The target is methylated-DNA--[protein]-cysteine S-methyltransferase from Bombilactobacillus.

Target sequence: MLFRQIYHSPIGEITIIASDKALVGVWLADQKYFAEGLPNQTIKNQANVITQLVDQWLELYFHKSPPLQLQITYNNTRLTPFRQQVWQTLQTVPWGQTITYQQLAQQVANKNYTRAVAQAVSHNPFTLIVPCHRVVGQGHQLTGFAGGLVRKRWLLNWEQ

Starting nanobody, numbered sequentially along its chain: EVQLVESGGGLVQPGGSLRLSCAASGFTFSSSSMSWVRQAPGKGLEWVATILSVPSLTDYVDSVKGRFTISRDNAKKSLYLQMNSLRAEDTAVYYCAKGDYYDDVDDFDYRGQGTLVTVSS

Predicted structure:
Amino acid sequence: MLFRQIYHSPIGEITIIASDKALVGVWLADQKYFAEGLPNQTIKNQANVITQLVDQWLELYFHKSPPLQLQITYNNTRLTPFRQQVWQTLQTVPWGQTITYQQLAQQVANKNYTRAVAQAVSHNPFTLIVPCHRVVGQGHQLTGFAGGLVRKRWLLNWEQ
Amino acid sequence: EVQLVESGGGLVQPGGSLRLSCAASGFTFSSSSMSWVRQAPGKGLEWVATILSVPSLTDYVDSVKGRFTISRDNAKKSLYLQMNSLRAEDTAVYYCAKGDYYDDVDDFDYRGQGTLVTVSS
């Protein structure tokens, strides 16, 4: 059984989906890879404890009160050990700061993994919670965010 | 099938204005981000502007900021580009495209056939 809650943000509607035990996804409306990794289960349009925690986190985020990292279980069908490592490393990038794809690859493994890391970043199913918008190309190029260029620029400016 | 049909191009003097239109069909227009891209003679495609579906957030390439305005009418399934203070460097074929700009103008799966804008004395 999955639970769905909607958060209305300045950058569009955010869909939060969780089981009774884990966060399954956080997706922006009209984003690339929307609902990727969502298991084939019944979804209720009803909040649970986990969707409410994410909702409150988003409220803090969109009121410039930099939220603490959520202490919750993540579970999505596209989760792999490599992707988990990439996404966990991303969660260490602070509000208002950025990291390049090459730097992230070096922290996860080495620079030869930059392409694999970019794929993991673009397929992040936990938008904002895992801050993939903070990953930039060389020269601060705004690339690879599944929410698109407009939202990536907005989020980075928001965090300044 | 997705169809995008651009119109409104033409010959205009520097400093003039044009309004481009794009008629969209074959998808849920009101739920989709929409973009304009252009191709100047002898050059590659350049992203120009994007408008999100909700809320109507927009962004522009630096060279057109303050001169161009992207807009949409969801009831008419139409995308617009108001181009003011036109310069010779704005001469290009303009394409309507479905979706947001991510990192490569060639990643737009759907764009129309284009409308020519010529800015010349």

All structures and outcomes here come from computation rather than measurement.

## Step 1: S32R+L57F

Binder S32 in CDR1 grazes target D30, while binder L57 in CDR2 rests against target I11 and W154. Which direction does predicted binding move with S32R+L57F?

Downward, so the starting design remains the baseline. The variant has no reliable pose. Both new side chains are larger and may crowd the interface, but their effects cannot be separated.

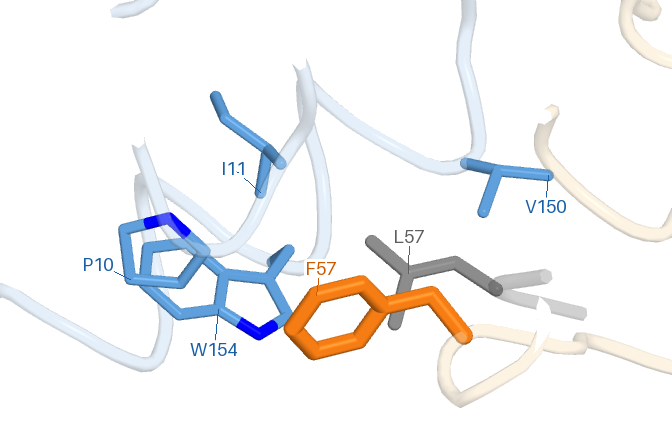
L57F near target P10, I11, V150 and W154, with the old side chain gray, the new one orange and target residues blue. These views use one predicted model apiece and draw its polar contacts as dashes; the text follows the consensus of the predictions, so the two can differ.

## Step 2: L52F

Binder L52 in CDR2 lies against target V150 and R151. For the L52F variant, what is the direction of any change in computed binding?

Sharply downward, and L52 stays. No bound arrangement is predicted with confidence. Since phenylalanine is also hydrophobic, the likely problem is the size or shape of its rigid ring.

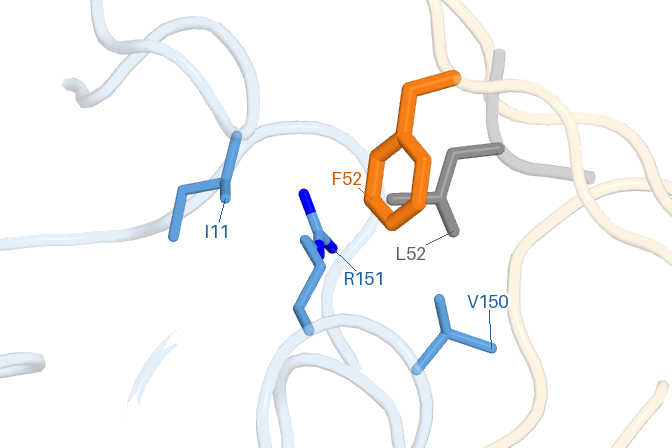
L52F beside target I11, V150 and R151.

## Step 3: L57V+Y102S

Binder L57 touches target I11 and W154, and binder Y102 in CDR3 meets target K32, A146 and G148. Could you tell whether L57V+Y102S improves predicted affinity?

No, it is about steady, and the baseline stands. V57 keeps target W154, while S102 only brushes target L149. The pose shifts: binder S32 and K98 engage target D30 as binder S33 loses a hydrogen bond to it, binder V54 replaces P55 against target P10, and binder W47 leaves target L149. The gains may offset the losses.

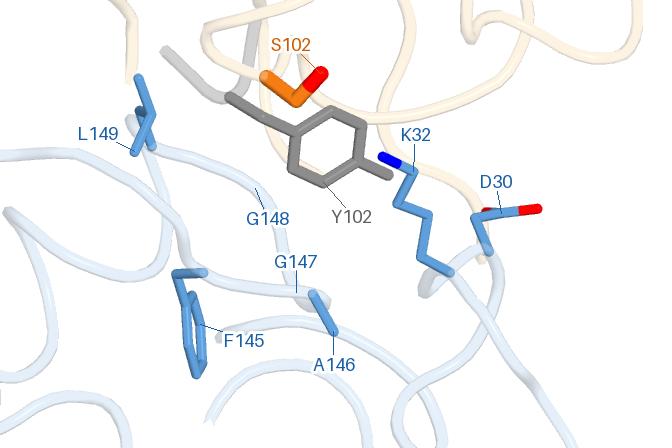
Y102S with target D30, K32 and F145 through L149.

## Step 4: L57I+Y102F

Again, binder L57 starts against target I11 and W154, and binder Y102 against target K32, A146 and G148. Which way does modelled binding move with L57I+Y102F?

It stays essentially flat, so neither substitution is kept. Both new residues retain the old partners, and F102 adds target Q31 and G147. Binder D100 reaches target V150, while binder W47 and P55 lose contacts. These conservative replacements probably fill much the same space.

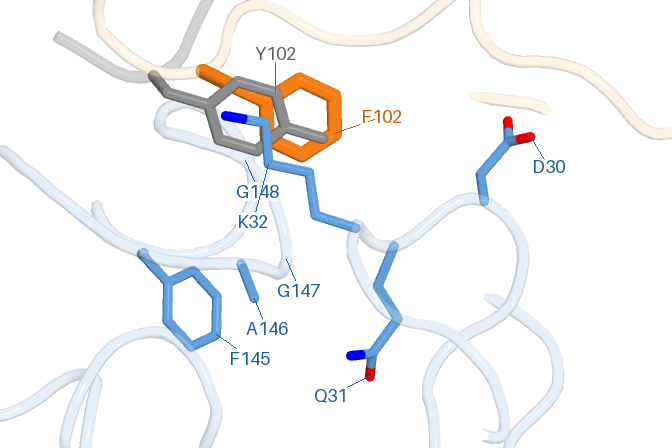
Y102F among target D30 through K32 and F145 through G148.

## Step 5: L52E+D103Y

Binder L52 contacts target V150 and R151, and binder D103 in CDR3 leans on target T143. For L52E+D103Y, in what direction, if any, is binding expected to change?

Downward: it deteriorates, and the baseline is unchanged. The pose is uncertain. Burying a charged glutamate beside target V150 could be costly, although this pair alone cannot assign the blame.

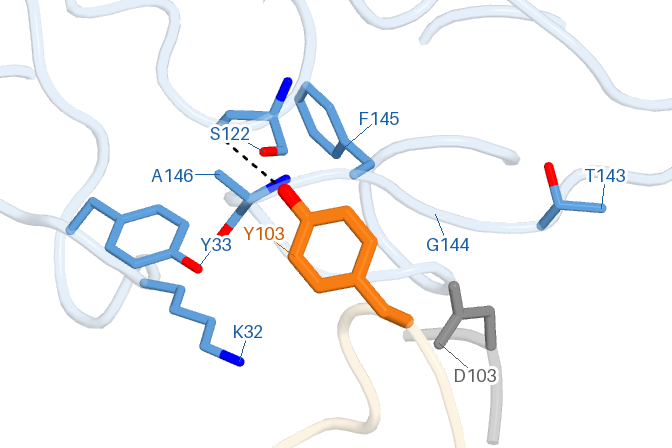
D103Y near target K32, Y33, S122 and T143 through A146.

## Step 6: L57D+D59F

In CDR2, binder L57 covers target I11 and W154, while binder D59 touches target V150 and forms a salt bridge with target R153. Does L57D+D59F improve predicted affinity?

No, it drops steeply, and the pair is discarded. No dependable pose emerges. One substitution brings charge to a hydrophobic patch and the other trades a salt bridge for a bulky ring, so either could be responsible.

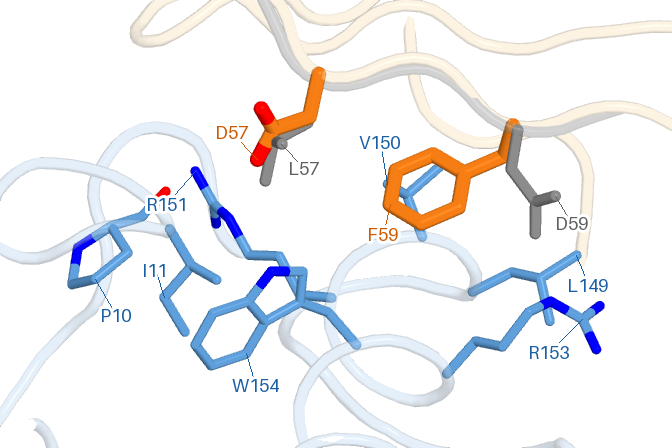
L57D+D59F laid onto the earlier design's pose, near target I11, V150, R153 and W154.

## Step 7: D59Y

Binder D59 sits against target V150 and pairs its charge with target R153. Which direction does computed binding take with D59Y alone?

Far downward, so the baseline holds. The variant cannot be placed on the target with confidence. In this design, tyrosine apparently fits too poorly to repay the loss of the aspartate's interactions.

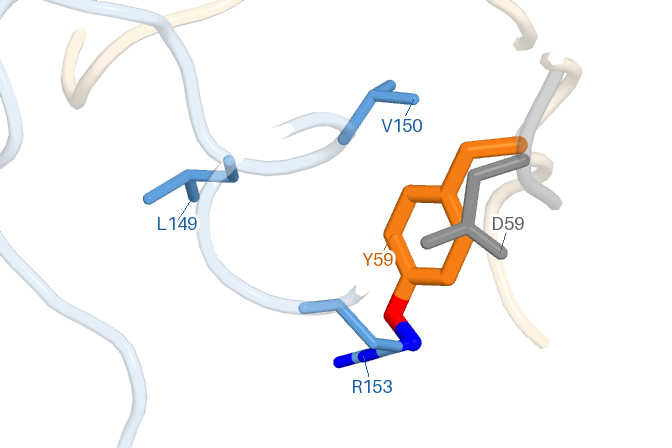
D59Y beside target L149, V150 and R153.

## Step 8: D103Y

Binder D103 rests on target T143. For D103Y alone, what is the direction of any change in predicted binding?

Strongly upward, and this variant becomes the baseline. Y103 nestles among target K32, S122, G144, F145 and A146, and hydrogen-bonds to the A146 backbone. Binder D100 gains a hydrogen bond to the backbone of target V150, and binder Y102 gains contact with target Q31 and a backbone-to-backbone bond with target F145.

The ring seems to fill space that aspartate leaves empty, seating CDR3 more firmly. This also points to L52E as the liability in step 5.

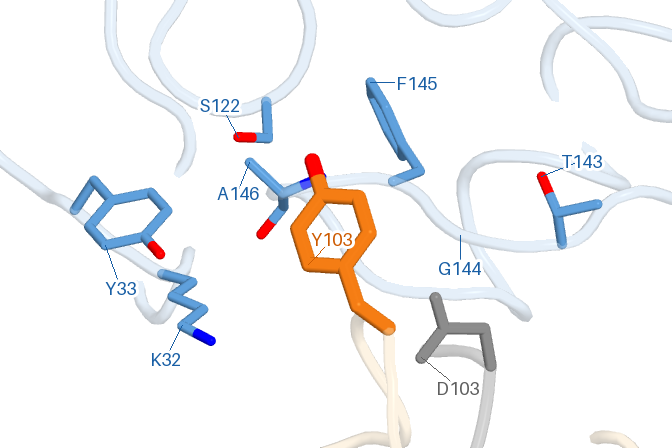
D103Y with target K32, Y33, S122 and T143 through A146.

## Step 9: Y102S

Binder Y102 now lies against target Q31, K32 and A146 through G148, and hydrogen-bonds to the backbones of target D30 and F145. Can you say whether Y102S improves modelled affinity?

No, it falls a long way, and Y102 stays. Serine keeps only the backbone bond to target F145, and binder D100 loses its bonds to target L149 and V150. The ring probably braces this CDR3 arrangement. In step 3, on another baseline and alongside L57V, a shifted pose may have made up for its absence.

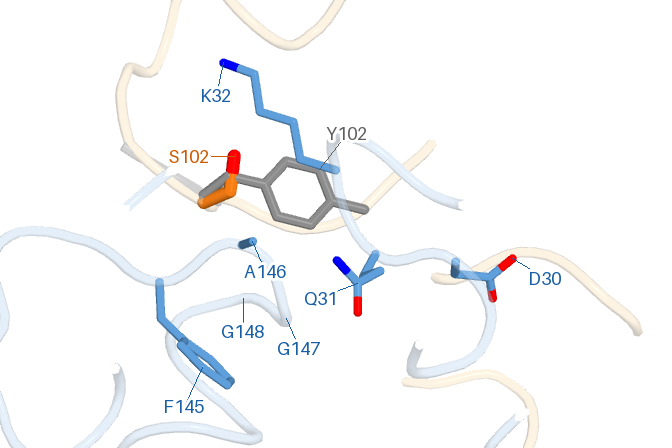
Y102S among target D30 through K32 and F145 through G148.

## Step 10: D59M+D104G

Binder D59 touches target V150 and makes its salt bridge with target R153, whereas binder D104 in CDR3 has no lasting target contact. Where does predicted binding move with D59M+D104G?

Upward, and both substitutions join Y103 in the baseline. M59 gives up the salt bridge but lies along target L149, V150 and R153, and G104 makes no consistent contact. Flexible methionine may suit this largely nonpolar surface, or glycine may relax CDR3. Neither is tested alone.

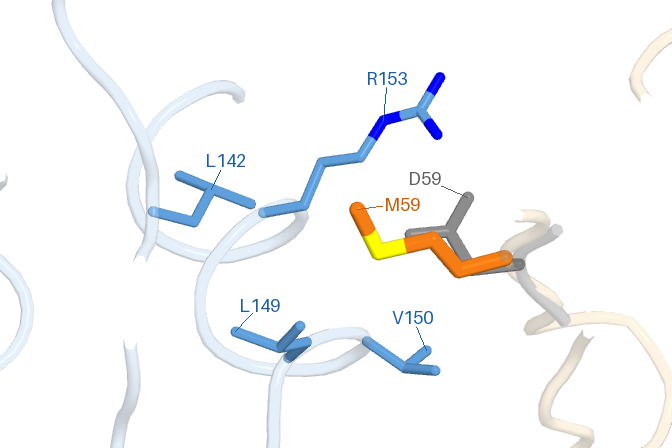
D59M beside target L142, L149, V150 and R153.

## Step 11: S31R+D107T

Binder S31 in CDR1 skims target D30, and binder D107 in CDR3 forms a salt bridge with target K32. For S31R+D107T, which way, if at all, does computed binding change?

Downward, so neither is carried forward. R31 only brushes target E13 and D30, and T107 scarcely reaches target K32. The lost salt bridge is a plausible cause, with arginine offering little in return.

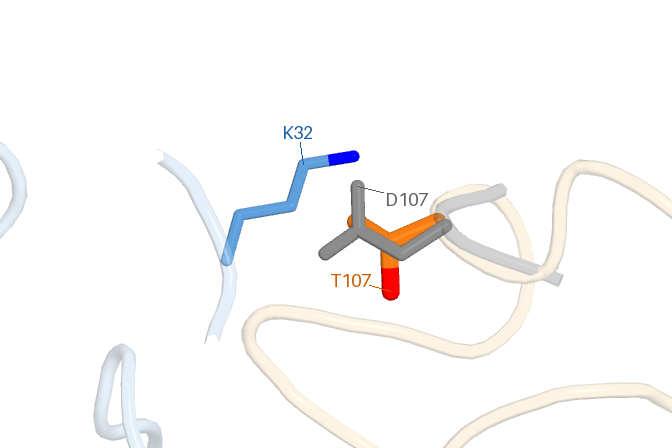
D107T next to target K32.

## Step 12: D100N+Y103G

Binder D100 in CDR3 touches target G148 and hydrogen-bonds to the backbone of target L149 and V150. Binder Y103 contacts target K32, S122 and G144 through A146. Is D100N+Y103G predicted to improve affinity?

No, it drops heavily, and the baseline stands. N100 bonds to the backbone of target G147 instead, G103 merely grazes target T143, G144 and L149, and binder D107 loses its packing against target K32. Losing the ring and the aspartate's bonds together probably loosens CDR3.

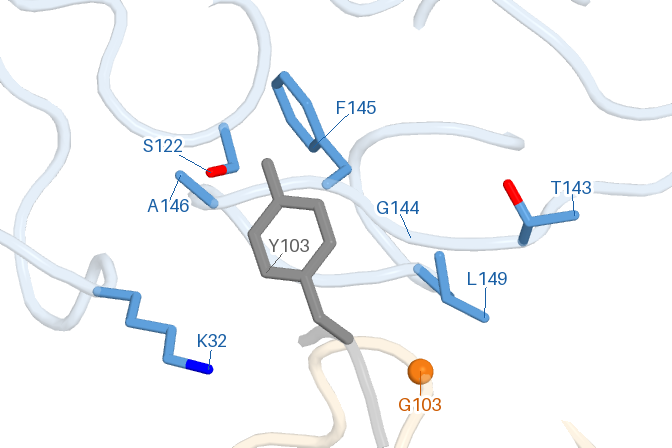
Y103G with target K32, S122, T143 through A146 and L149.

## Step 13: Y102S

With M59 and G104 in place, binder Y102 still spans target D30 through K32 and F145 through G148. Which direction does modelled binding move with Y102S on this baseline?

Steeply downward, and tyrosine is retained. S102 touches target K32 and keeps the backbone bond to target F145, but loses the rest. Backbone pairing seems insufficient here without a large side chain bridging the two target loops.

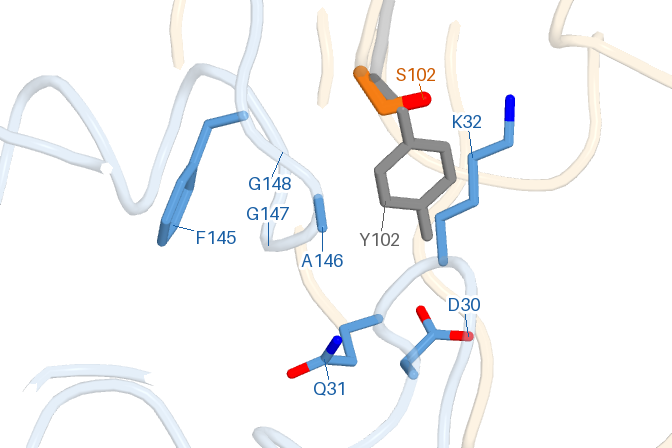
Y102S near target D30 through K32 and F145 through G148.

## Step 14: S56N+D106E

Neither binder S56 in CDR2 nor binder D106 in CDR3 holds a stable contact with the target. For S56N+D106E, what is the direction of any change in expected binding?

There is no clear change, and the baseline stays. N56 and E106 also lack steady partners, which likely explains why these mild substitutions matter so little.

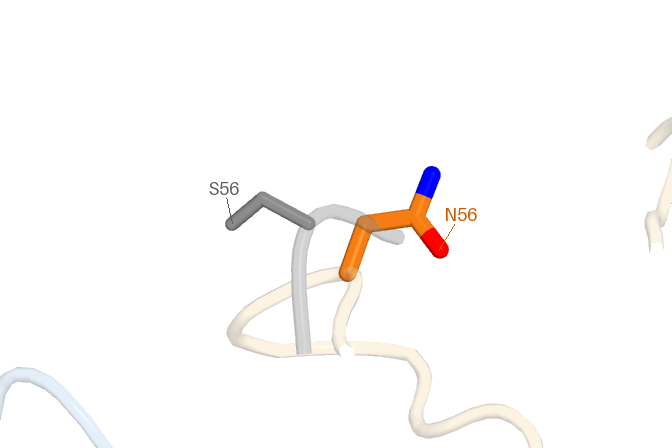
S56N, with no target residue close enough to be drawn.

## Step 15: S33Y+D100Y

Binder S33 in CDR1 hydrogen-bonds to target D30, and binder D100 meets target G148 and the backbone of L149 and V150. Would you say S33Y+D100Y improves computed affinity?

No, it falls sharply, and both are set aside. There is no trustworthy pose to inspect. Both original residues make close polar contacts, where large rings may not fit.

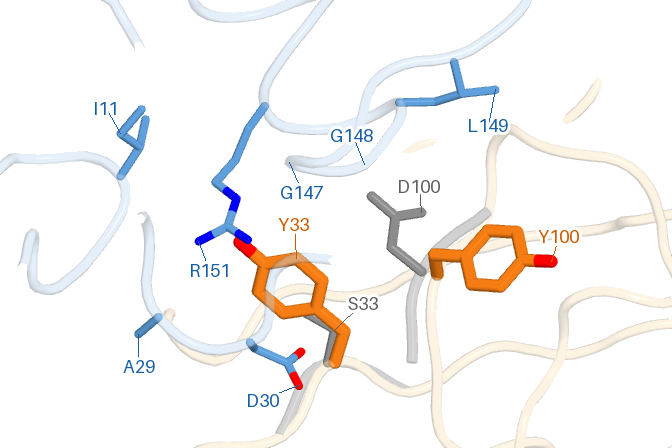
S33Y+D100Y laid onto the earlier design's pose, near target D30, G147 through L149 and R151.

## Step 16: L57G+G99K

Binder L57 now leans on target I11, while binder G99 in CDR3 has no regular target partner. Which way does predicted binding go with L57G+G99K?

Far downward, leaving the baseline as it is. The pose is too uncertain for contacts to explain the result. Glycine may cost hydrophobic packing at position 57, or lysine may distort the base of CDR3.

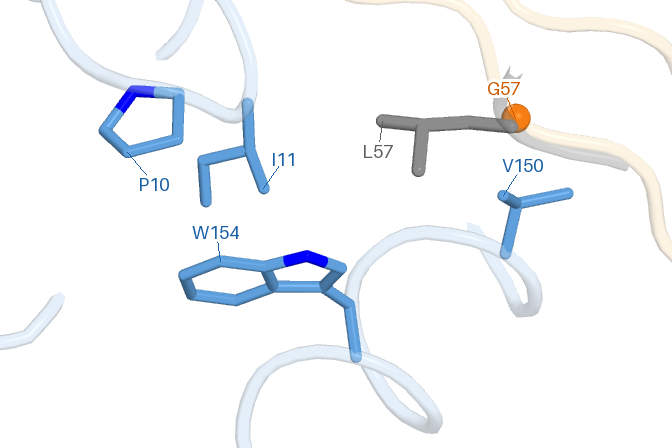
L57G laid onto the earlier design's pose, beside target P10, I11, V150 and W154.

## Step 17: Y103G

Binder Y103 sits among target K32, S122 and G144 through A146, bonding to the A146 backbone. For Y103G alone, in which direction, if any, does modelled binding change?

Downward, so Y103 stays. G103 only skims target L149, and binder D100 loses its hold on target G148, L149 and V150. The tyrosine therefore appears to support its neighbours too. The larger fall in step 12 suggests that D100N adds a cost there.

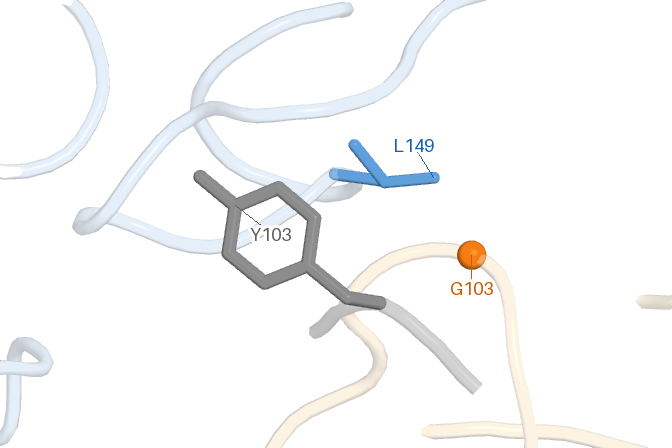
Y103G near target L149, with the old binder laid onto the new pose.

## Step 18: M59Y+D100Q

Binder M59 lies along target L149, V150 and R153, and binder D100 engages target G148 through V150. Does M59Y+D100Q improve predicted affinity?

No, it drops, and the pair is not kept. Y59 retains methionine's partners and adds target L142. Q100 bonds to target D30 instead, while binder S33 loses its backbone hydrogen bond there. The rerouted bonds may be the cost, though tyrosine at 59 also fares poorly in step 7.

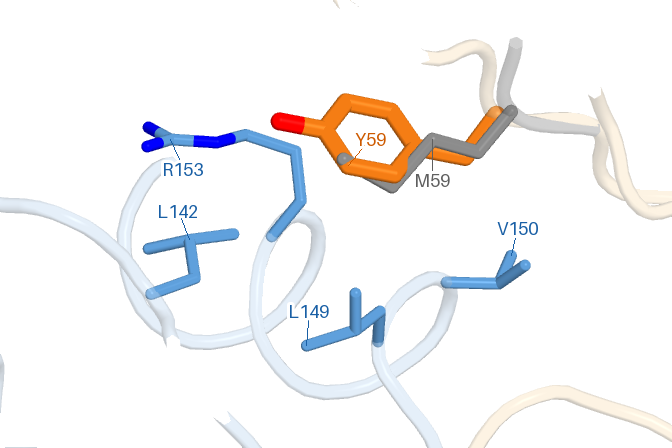
M59Y beside target L142, L149, V150 and R153.

## What the predictions favor

The best design carries D59M+D103Y+D104G and is predicted to bind far better than the start.

Final sequence: EVQLVESGGGLVQPGGSLRLSCAASGFTFSSSSMSWVRQAPGKGLEWVATILSVPSLTMYVDSVKGRFTISRDNAKKSLYLQMNSLRAEDTAVYYCAKGDYYYGVDDFDYRGQGTLVTVSS

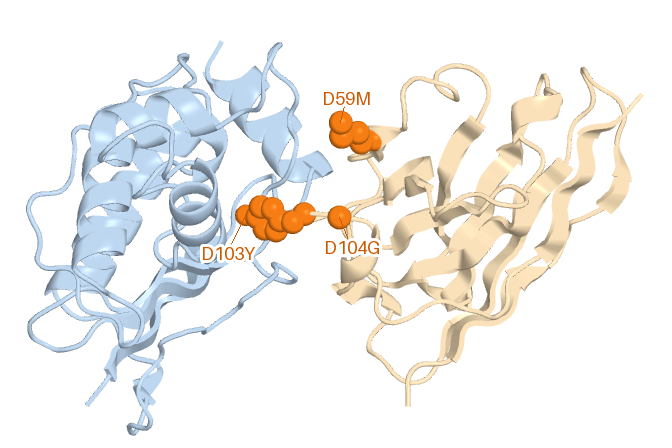
The whole final complex, with the target pale blue, the binder pale orange and the side chains that differ from the start as orange spheres.

The predictions favor a CDR3 that follows the target's G144 to V150 stretch and reaches across to target K32. Tyrosine at binder 103 is the only substitution shown to help alone, and once it is present, the ring of binder Y102 matters greatly. Binder Y101 pairs its backbone with target L149, and the short, acidic binder D100 suits the backbone of target L149 and V150. Small, polar binder S33 and acidic binder D107 complement target D30 and K32, respectively, although positions 33, 100 and 107 are only changed in pairs.

In CDR2, the predictions favor medium-sized, nonaromatic hydrophobic side chains: binder L52 against target V150 and R151, binder L57 against target I11, and binder M59, introduced together with G104, along target L149, V150 and R153. They argue against aromatic rings at binder 52 or 59 and against shrinking either tyrosine at 102 or 103. Less directly, they also discourage acidic residues at 52 or 57, glycine at 57, and bulky residues at 33, 99 or 100.